Nanobody variants against a Bacillota SCP2 domain-containing protein

The starting design is a nanobody that lays its CDR3 along a strand of the target and rests its framework against a neighbouring helix. Its sequence is: QVQLVETGGGLVQPGGSLRLSCTASGFTSSNSLDNWVRQAPGKGLEWLSSIRVPDGLKLYADSVKGRFTISRDNAKNTLYLQMNSLQPDDTAVYFCAKAINFFKRPVKIYWGQGTQVTVSS

The target is an SCP2 domain-containing protein from Bacillota, or possibly one domain of it: MTNEWRTEEVFQEIEKKLNEDPKPIEGMKAVYQYDLSGEDGATYQLHLADGTAKVEKGSPAEADCTLQMDAEDFKEMLLGNLNGTAAFMSGKLKIKGNIGMAMKLENVLRSYDVSQYR

This is the structural model for those sequences.
Amino acid sequence: MTNEWRTEEVFQEIEKKLNEDPKPIEGMKAVYQYDLSGEDGATYQLHLADGTAKVEKGSPAEADCTLQMDAEDFKEMLLGNLNGTAAFMSGKLKIKGNIGMAMKLENVLRSYDVSQYR
Amino acid sequence: QVQLVETGGGLVQPGGSLRLSCTASGFTSSNSLDNWVRQAPGKGLEWLSSIRVPDGLKLYADSVKGRFTISRDNAKNTLYLQMNSLQPDDTAVYFCAKAINFFKRPVKIYWGQGTQVTVSS
Repeated sequence: MTNEWRTEEVFQEIEKKLNEDPKPIEGMKAVYQYDLSGEDGATYQLHLADGTAKVEKGSPAEADCTLQMDAEDFKEMLLGNLNGTAAFMSGKLKIKGNIGMAMKLENVLRSYDVSQYR
Repeated sequence: QVQLVETGGGLVQPGGSLRLSCTASGFTSSNSLDNWVRQAPGKGLEWLSSIRVPDGLKLYADSVKGRFTISRDNAKNTLYLQMNSLQPDDTAVYFCAKAINFFKRPVKIYWGQGTQVTVSS
């Protein structure tokens, strides 16, 4: 089940989905960083360029936008159980950088149906 | 400094309507997210609606979709929330909040002091 997935596996699935259907990321050129806290937490970067996505563990590049939250909240957000804007306004999600970039990424990720992976 | 002032709260009967206003003054960015949130007694903050400046994209929480409408008057730098079909559970202090992007720095959120909305039979 998705609650049982390690964060690293979640990012591998995100990378796979974005590359399989890159229409939502066409024209995007950005480095997003996720600073995930908690037991299953780590730092990941999502590199978007030229209609492709690449996930890197750690922070090998300077990020354009950094999203900071608990790993479990991140997983709930991907499942649609936690609204990203609500998380931001409640303090569960902190954003360094441009809010518009964070909102765009949230909208992109919500365009992929992850319910099939439970 | 950015200052936000909410007005338009008050007492309303169930099924009634109310329009909240939030006027911003001081420095403001043309690239911001403007928000309405509320806090019922003894509860945490509940996000209700957002409007993105400058493109006007509107977002709503499921609990208020269809009943509440967010809008802006850019000339007056004023954010609005039209609330229809109000019920007792809508009783809360309503806050506006403006999230402003600062390059290479954490996003800054400015909060108003809130306005009380009471829905009672």

All structures and binding effects here come from computation, not measurement. Numbering is sequential along each chain and follows no antibody scheme.

Binder N35, V37, W47 and W111 surround target M89, and W47 also covers target N83, T85 and A86. Binder A99, V107 and I109 meet target F88, while binder L33, N101 and V107 meet target I99. Backbone hydrogen bonds join binder R105 to target G97 and binder V107 to target I95. Each variant is made from the working design, the best so far, and compared with it. Swaps always name binder residues.

1. R52→F replaces a CDR2 arginine that only grazes target G100 and M103. The variant is predicted to outperform the starting design and becomes the working design. F52 settles against target M103, probably because an aromatic ring suits this nonpolar helix surface better than a flexible, charged side chain.

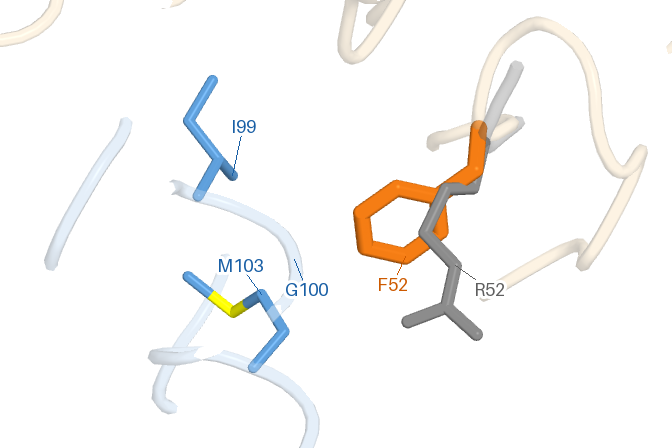
R52→F near target I99, G100 and M103, with the old side chain gray, the new one orange and target residues blue. These views use one predicted model apiece and draw its polar contacts as dashes; the description keeps to bonds found in a majority of the models.

2. N101→H changes a CDR3 asparagine that rests on target N98 and I99 and hydrogen-bonds to the I99 backbone. With histidine introduced, the modelled complex is weaker, so N101 stays. H101 lies against target G97 and N98 without that bond. The ring may be too bulky to bring a polar atom to the same spot.

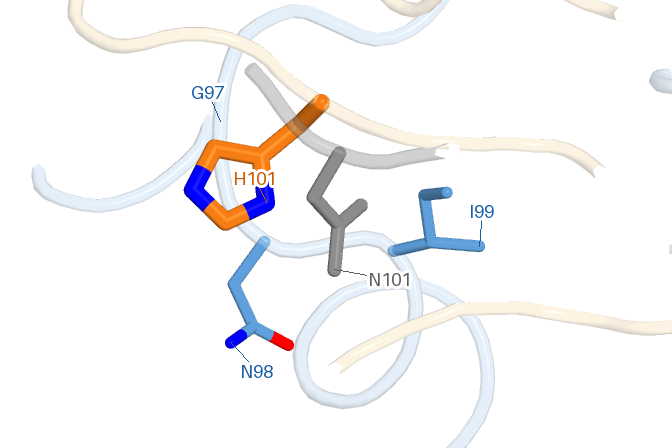
N101→H beside target G97, N98 and I99.

3. P106→E replaces a CDR3 proline in light contact with target I95 and K96. This variant is expected to bind more strongly, and the swap is kept. E106 lies against target K94. An acid plausibly suits a strand bearing two lysines, and removing proline may also ease the loop's backbone pairing.

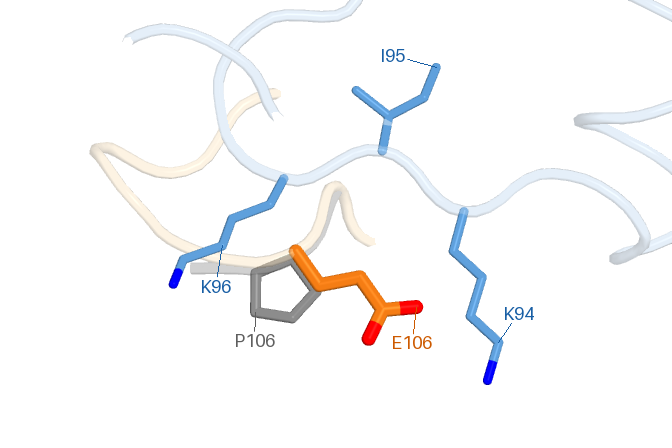
P106→E beside target K94, I95 and K96.

4. I100→L + E106→R alters two CDR3 residues: the isoleucine brushes target I99, and the glutamate lies on target K94. The pair is predicted to underperform the working design and is dropped. L100 makes no lasting contact, while R106 still meets target K94 and hydrogen-bonds to target Q68. Positive charge near the lysines may outweigh that bond, but either swap could be responsible.

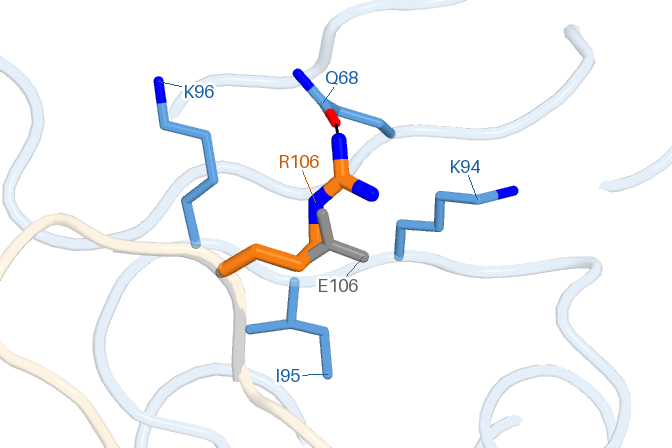
E106→R with target Q68, K94, I95 and K96.

5. R105→E reverses the charge of the CDR3 residue whose backbone pairs with target G97. The computed complex is about as tight as before, and R105 stays. The hydrogen bond survives, and binder L33 shifts from target I99 to M103. A contact made through the backbone probably depends little on side-chain charge.

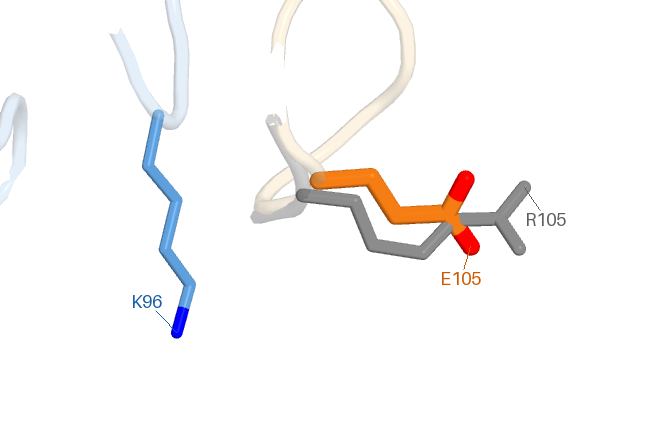
R105→E near target K96.

6. N101→S shortens the residue that touches target N98 and I99 and bonds to the I99 backbone. The serine variant is expected to bind more strongly and is carried forward. S101 keeps the hydrogen bond without the asparagine's packing, and binder L33 gains contact with target M103. A small polar group seems to reach this backbone with less crowding.

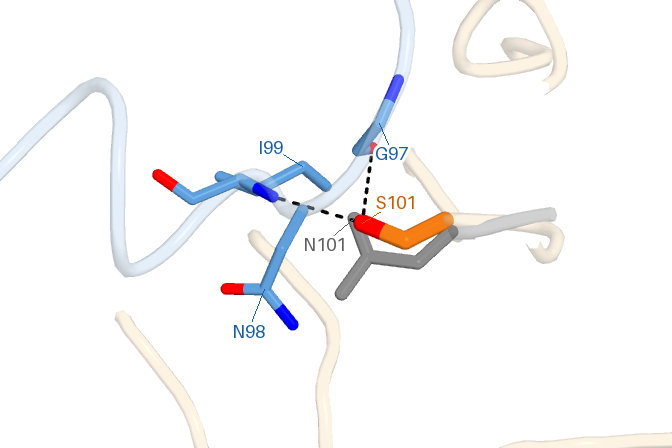
N101→S beside target G97, N98 and I99.

7. N35→L makes a polar CDR1 residue resting on target M89 nonpolar. The binder is predicted to fall far short of the working design, so N35 stays. The variant cannot be placed reliably on the target, leaving no contacts to explain the loss. Leucine may fit this space poorly, or the amide may support the nanobody's own structure.

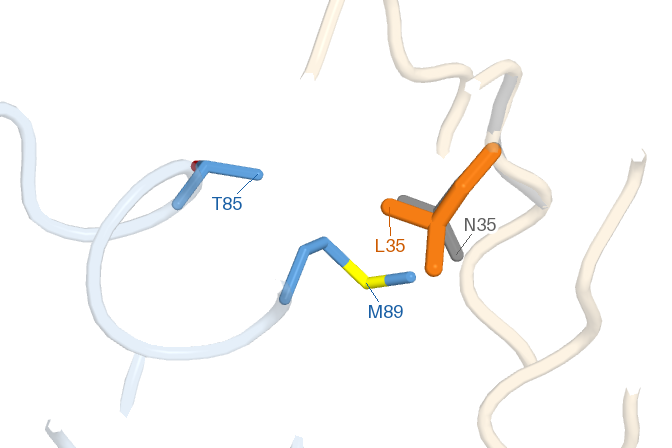
N35→L laid onto the working design's pose, with target T85 and M89.

8. I100→W puts a large ring at a CDR3 position that only skims target I99. With tryptophan, the modelled complex is much weaker, and the swap is discarded. W100 touches the target just as lightly, while binder V37 loses target M89 and binder S101 loses its bond to target I99. The extra bulk probably disturbs how the loop and framework sit.

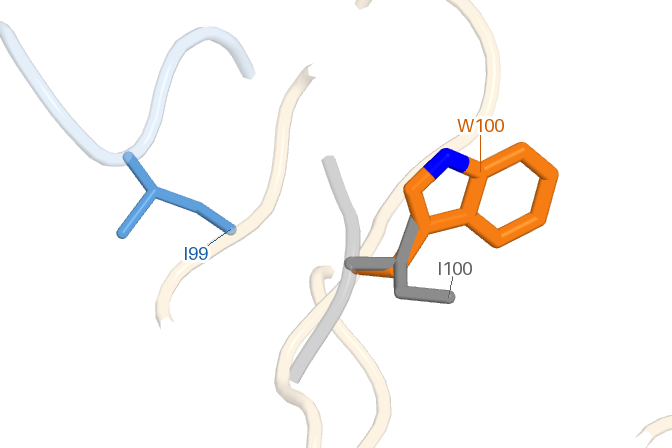
I100→W near target I99.

9. I100→D gives the same position, at the edge of target I99, a short acidic side chain. This variant is expected to bind far less strongly, and I100 remains. D100 has no steady partner on the target. So little contact is lost that the cause may be internal, with isoleucine helping to hold CDR3 in shape.

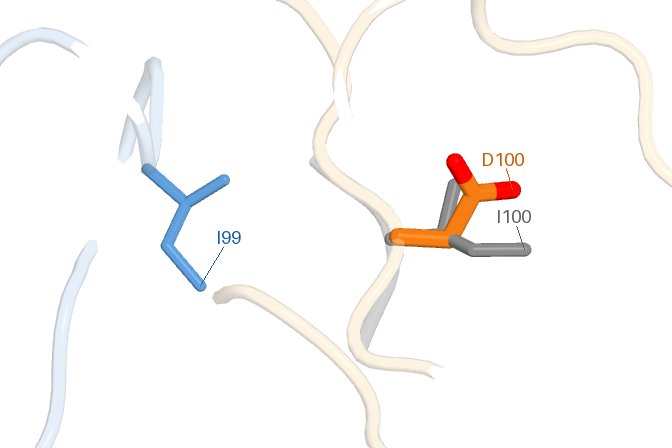
I100→D near target I99.

10. S101→H replaces the serine bonded to the backbone of target I99. The binder underperforms the working design by a wide predicted margin, so S101 stays. Histidine again rests on target G97 and N98 without the bond, and binder L33 loses target M103. Both histidine variants suggest that nearby packing cannot replace this hydrogen bond.

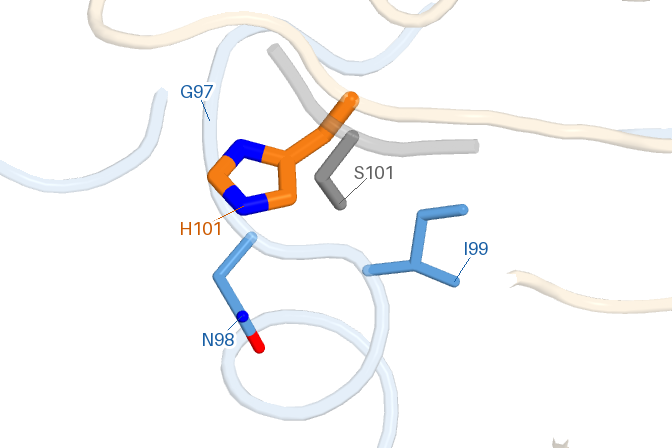
S101→H beside target G97, N98 and I99.

11. E106→D shortens the acid lying against target K94. When aspartate is introduced, predicted binding is essentially no different, and E106 is retained. D106 only brushes target I95 and K96. Close packing on K94 therefore looks dispensable; negative charge or the absence of proline may matter more.

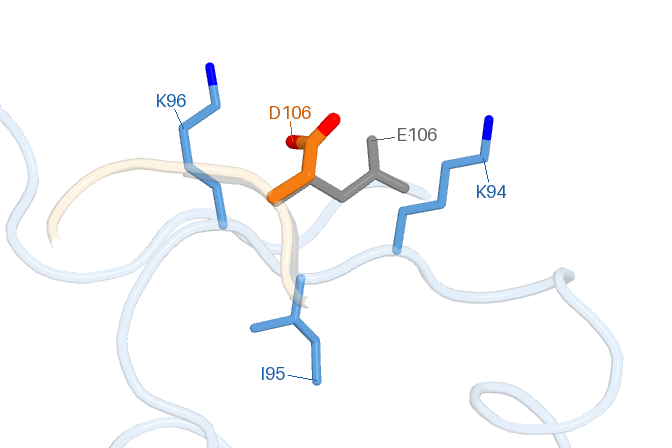
E106→D beside target K94, I95 and K96.

12. F103→G + R105→L changes a CDR3 phenylalanine with no stable target contact and the arginine whose backbone pairs with target G97. The variant is expected to bind more strongly, and both swaps are kept. G103 lightly touches target G97 and N98, and L105 preserves the backbone bond. Glycine may let the loop turn more easily, and removing arginine may reduce repulsion from target K96. Charge reversal at 105 changed little, however, and neither swap is tested alone.

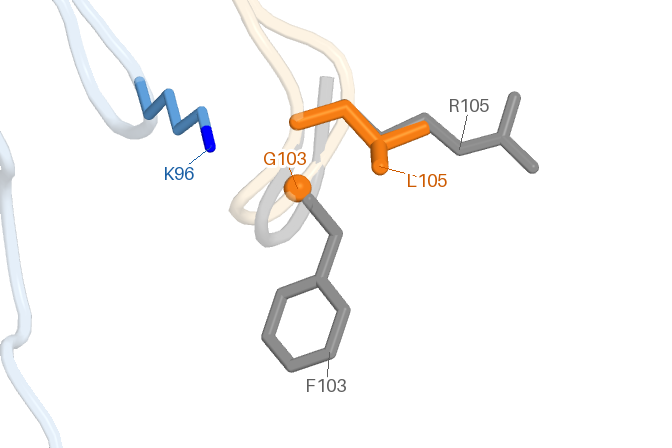
F103→G + R105→L near target K96.

13. F52→Y + V107→P alters the CDR2 ring, now on target I99, G100 and M103, and the CDR3 valine that touches target F88, I95 and I99 and pairs with the I95 backbone. The binder is predicted to underperform the working design, and neither swap is kept. Y52 gains a hydrogen bond to the target G100 backbone but leaves I99, while P107 loses target F88 and the backbone pairing. Binder K104 bonds to target G97 as binder S101 lets go of it, and binder V37 loses target M89. Proline has no amide hydrogen to donate, making it the likelier cause, though the two effects are not separated.

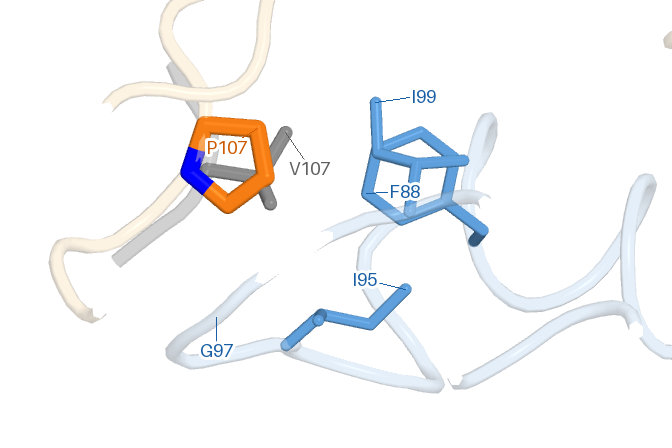
V107→P with target F88, I95, G97 and I99.

14. I109→V trims a CDR3 side chain that now touches target F88 and M89. With valine, the modelled complex is about equally tight, and I109 stays. V109 keeps only F88, and binder L33 loses its own contact with that ring. The position appears to tolerate a slightly smaller branched side chain.

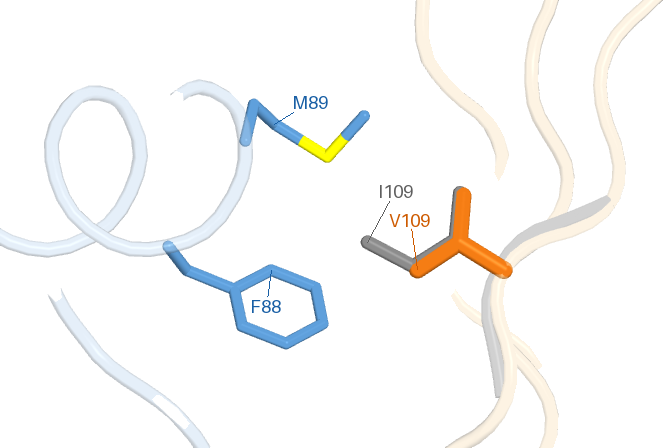
I109→V beside target F88 and M89.

15. L33→I + A97→V changes the CDR1 leucine on target F88 and M103 and an alanine at the base of CDR3 that just reaches target M89. This variant is expected to bind far less strongly and is set aside. No dependable binding arrangement emerges, so contacts cannot explain it. Both new side chains branch next to the backbone, and either might crowd a tight space.

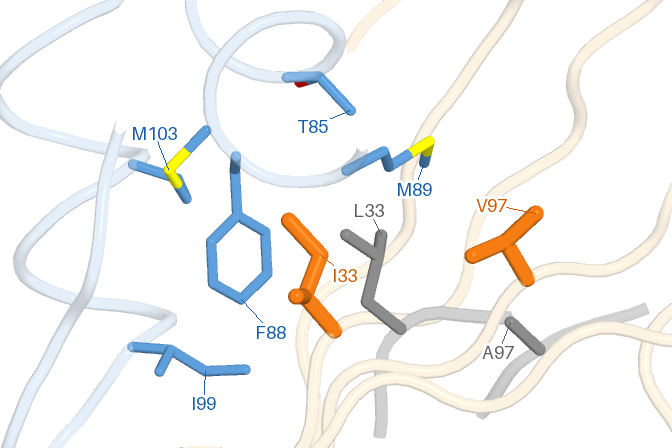
L33→I + A97→V with target T85, F88, M89, I99 and M103.

16. A97→G removes the methyl group that grazes target M89. The binder is predicted to underperform the working design, so A97 stays. The glycine makes no sustained target contact. It may leave a small gap beside the methionine or loosen the base of CDR3.

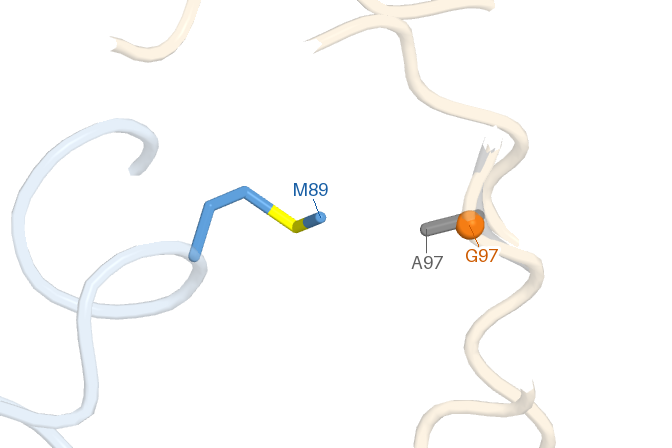
A97→G near target M89.

17. A99→F + S101→V replaces the CDR3 alanine on target F88 and the serine now bonded to the backbones of target G97 and I99. With both introduced, the computed complex is much weaker, and the pair is dropped. Its placement is too uncertain to read contacts from. Phenylalanine may collide with target F88, and valine's side chain cannot form hydrogen bonds; either could account for the loss.

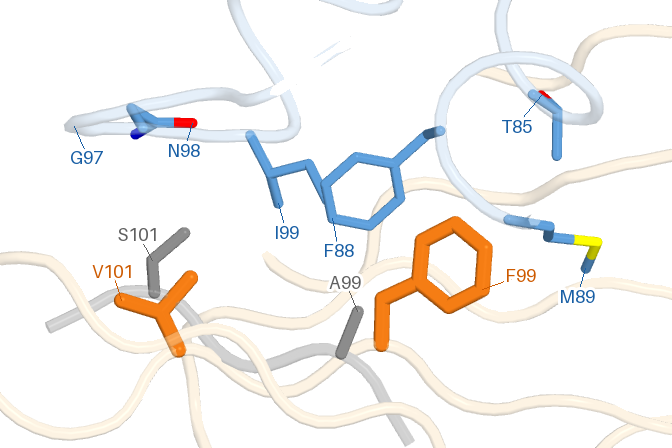
A99→F + S101→V with target T85, F88, M89, G97, N98 and I99.

The best design overall carries R52→F + N101→S + F103→G + R105→L + P106→E. It is predicted to bind far better than the start, with a confidently modelled interface that includes a salt bridge from binder K104 to target E62. Its sequence is: QVQLVETGGGLVQPGGSLRLSCTASGFTSSNSLDNWVRQAPGKGLEWLSSIFVPDGLKLYADSVKGRFTISRDNAKNTLYLQMNSLQPDDTAVYFCAKAISFGKLEVKIYWGQGTQVTVSS

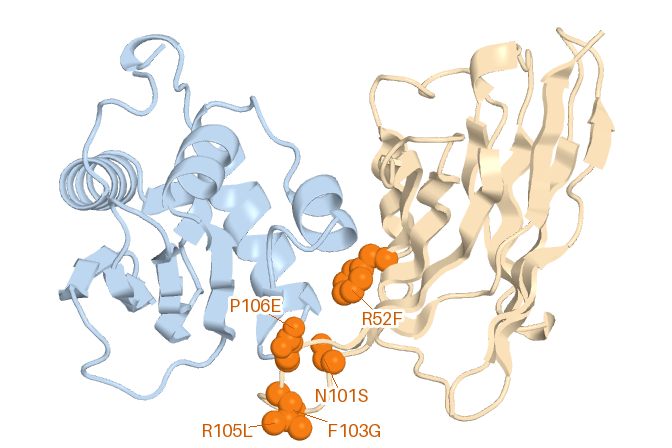
The final complex, with the target pale blue, the binder pale orange and side chains that differ from the start as orange spheres.

Against this target, the predictions favor a closely fitted, mostly nonpolar surface over target F88, M89, I99 and M103. The binder supplies it with aromatic rings at 47, 52 and 111 and aliphatic side chains at 33, 37, 107 and 109, the last accepting either isoleucine or valine. Within that surface, the favored design keeps asparagine at 35 and small alanines at 97 and 99.

The predictions also favor hydrogen bonds to the target backbone at I95, G97 and I99, made by the binder's main chain at 105 and 107 and by a small polar serine at 101. Around these, they favor isoleucine at binder 100, an acid at 106, and glycine at 103 together with leucine at 105.

They disfavor leucine at binder 35, glycine at 97, tryptophan or aspartate at 100, and histidine at 101. Isoleucine at 33, added bulk at 97 or 99, valine at 101, arginine at 106 and proline at 107 also look risky, although that evidence comes only from paired swaps.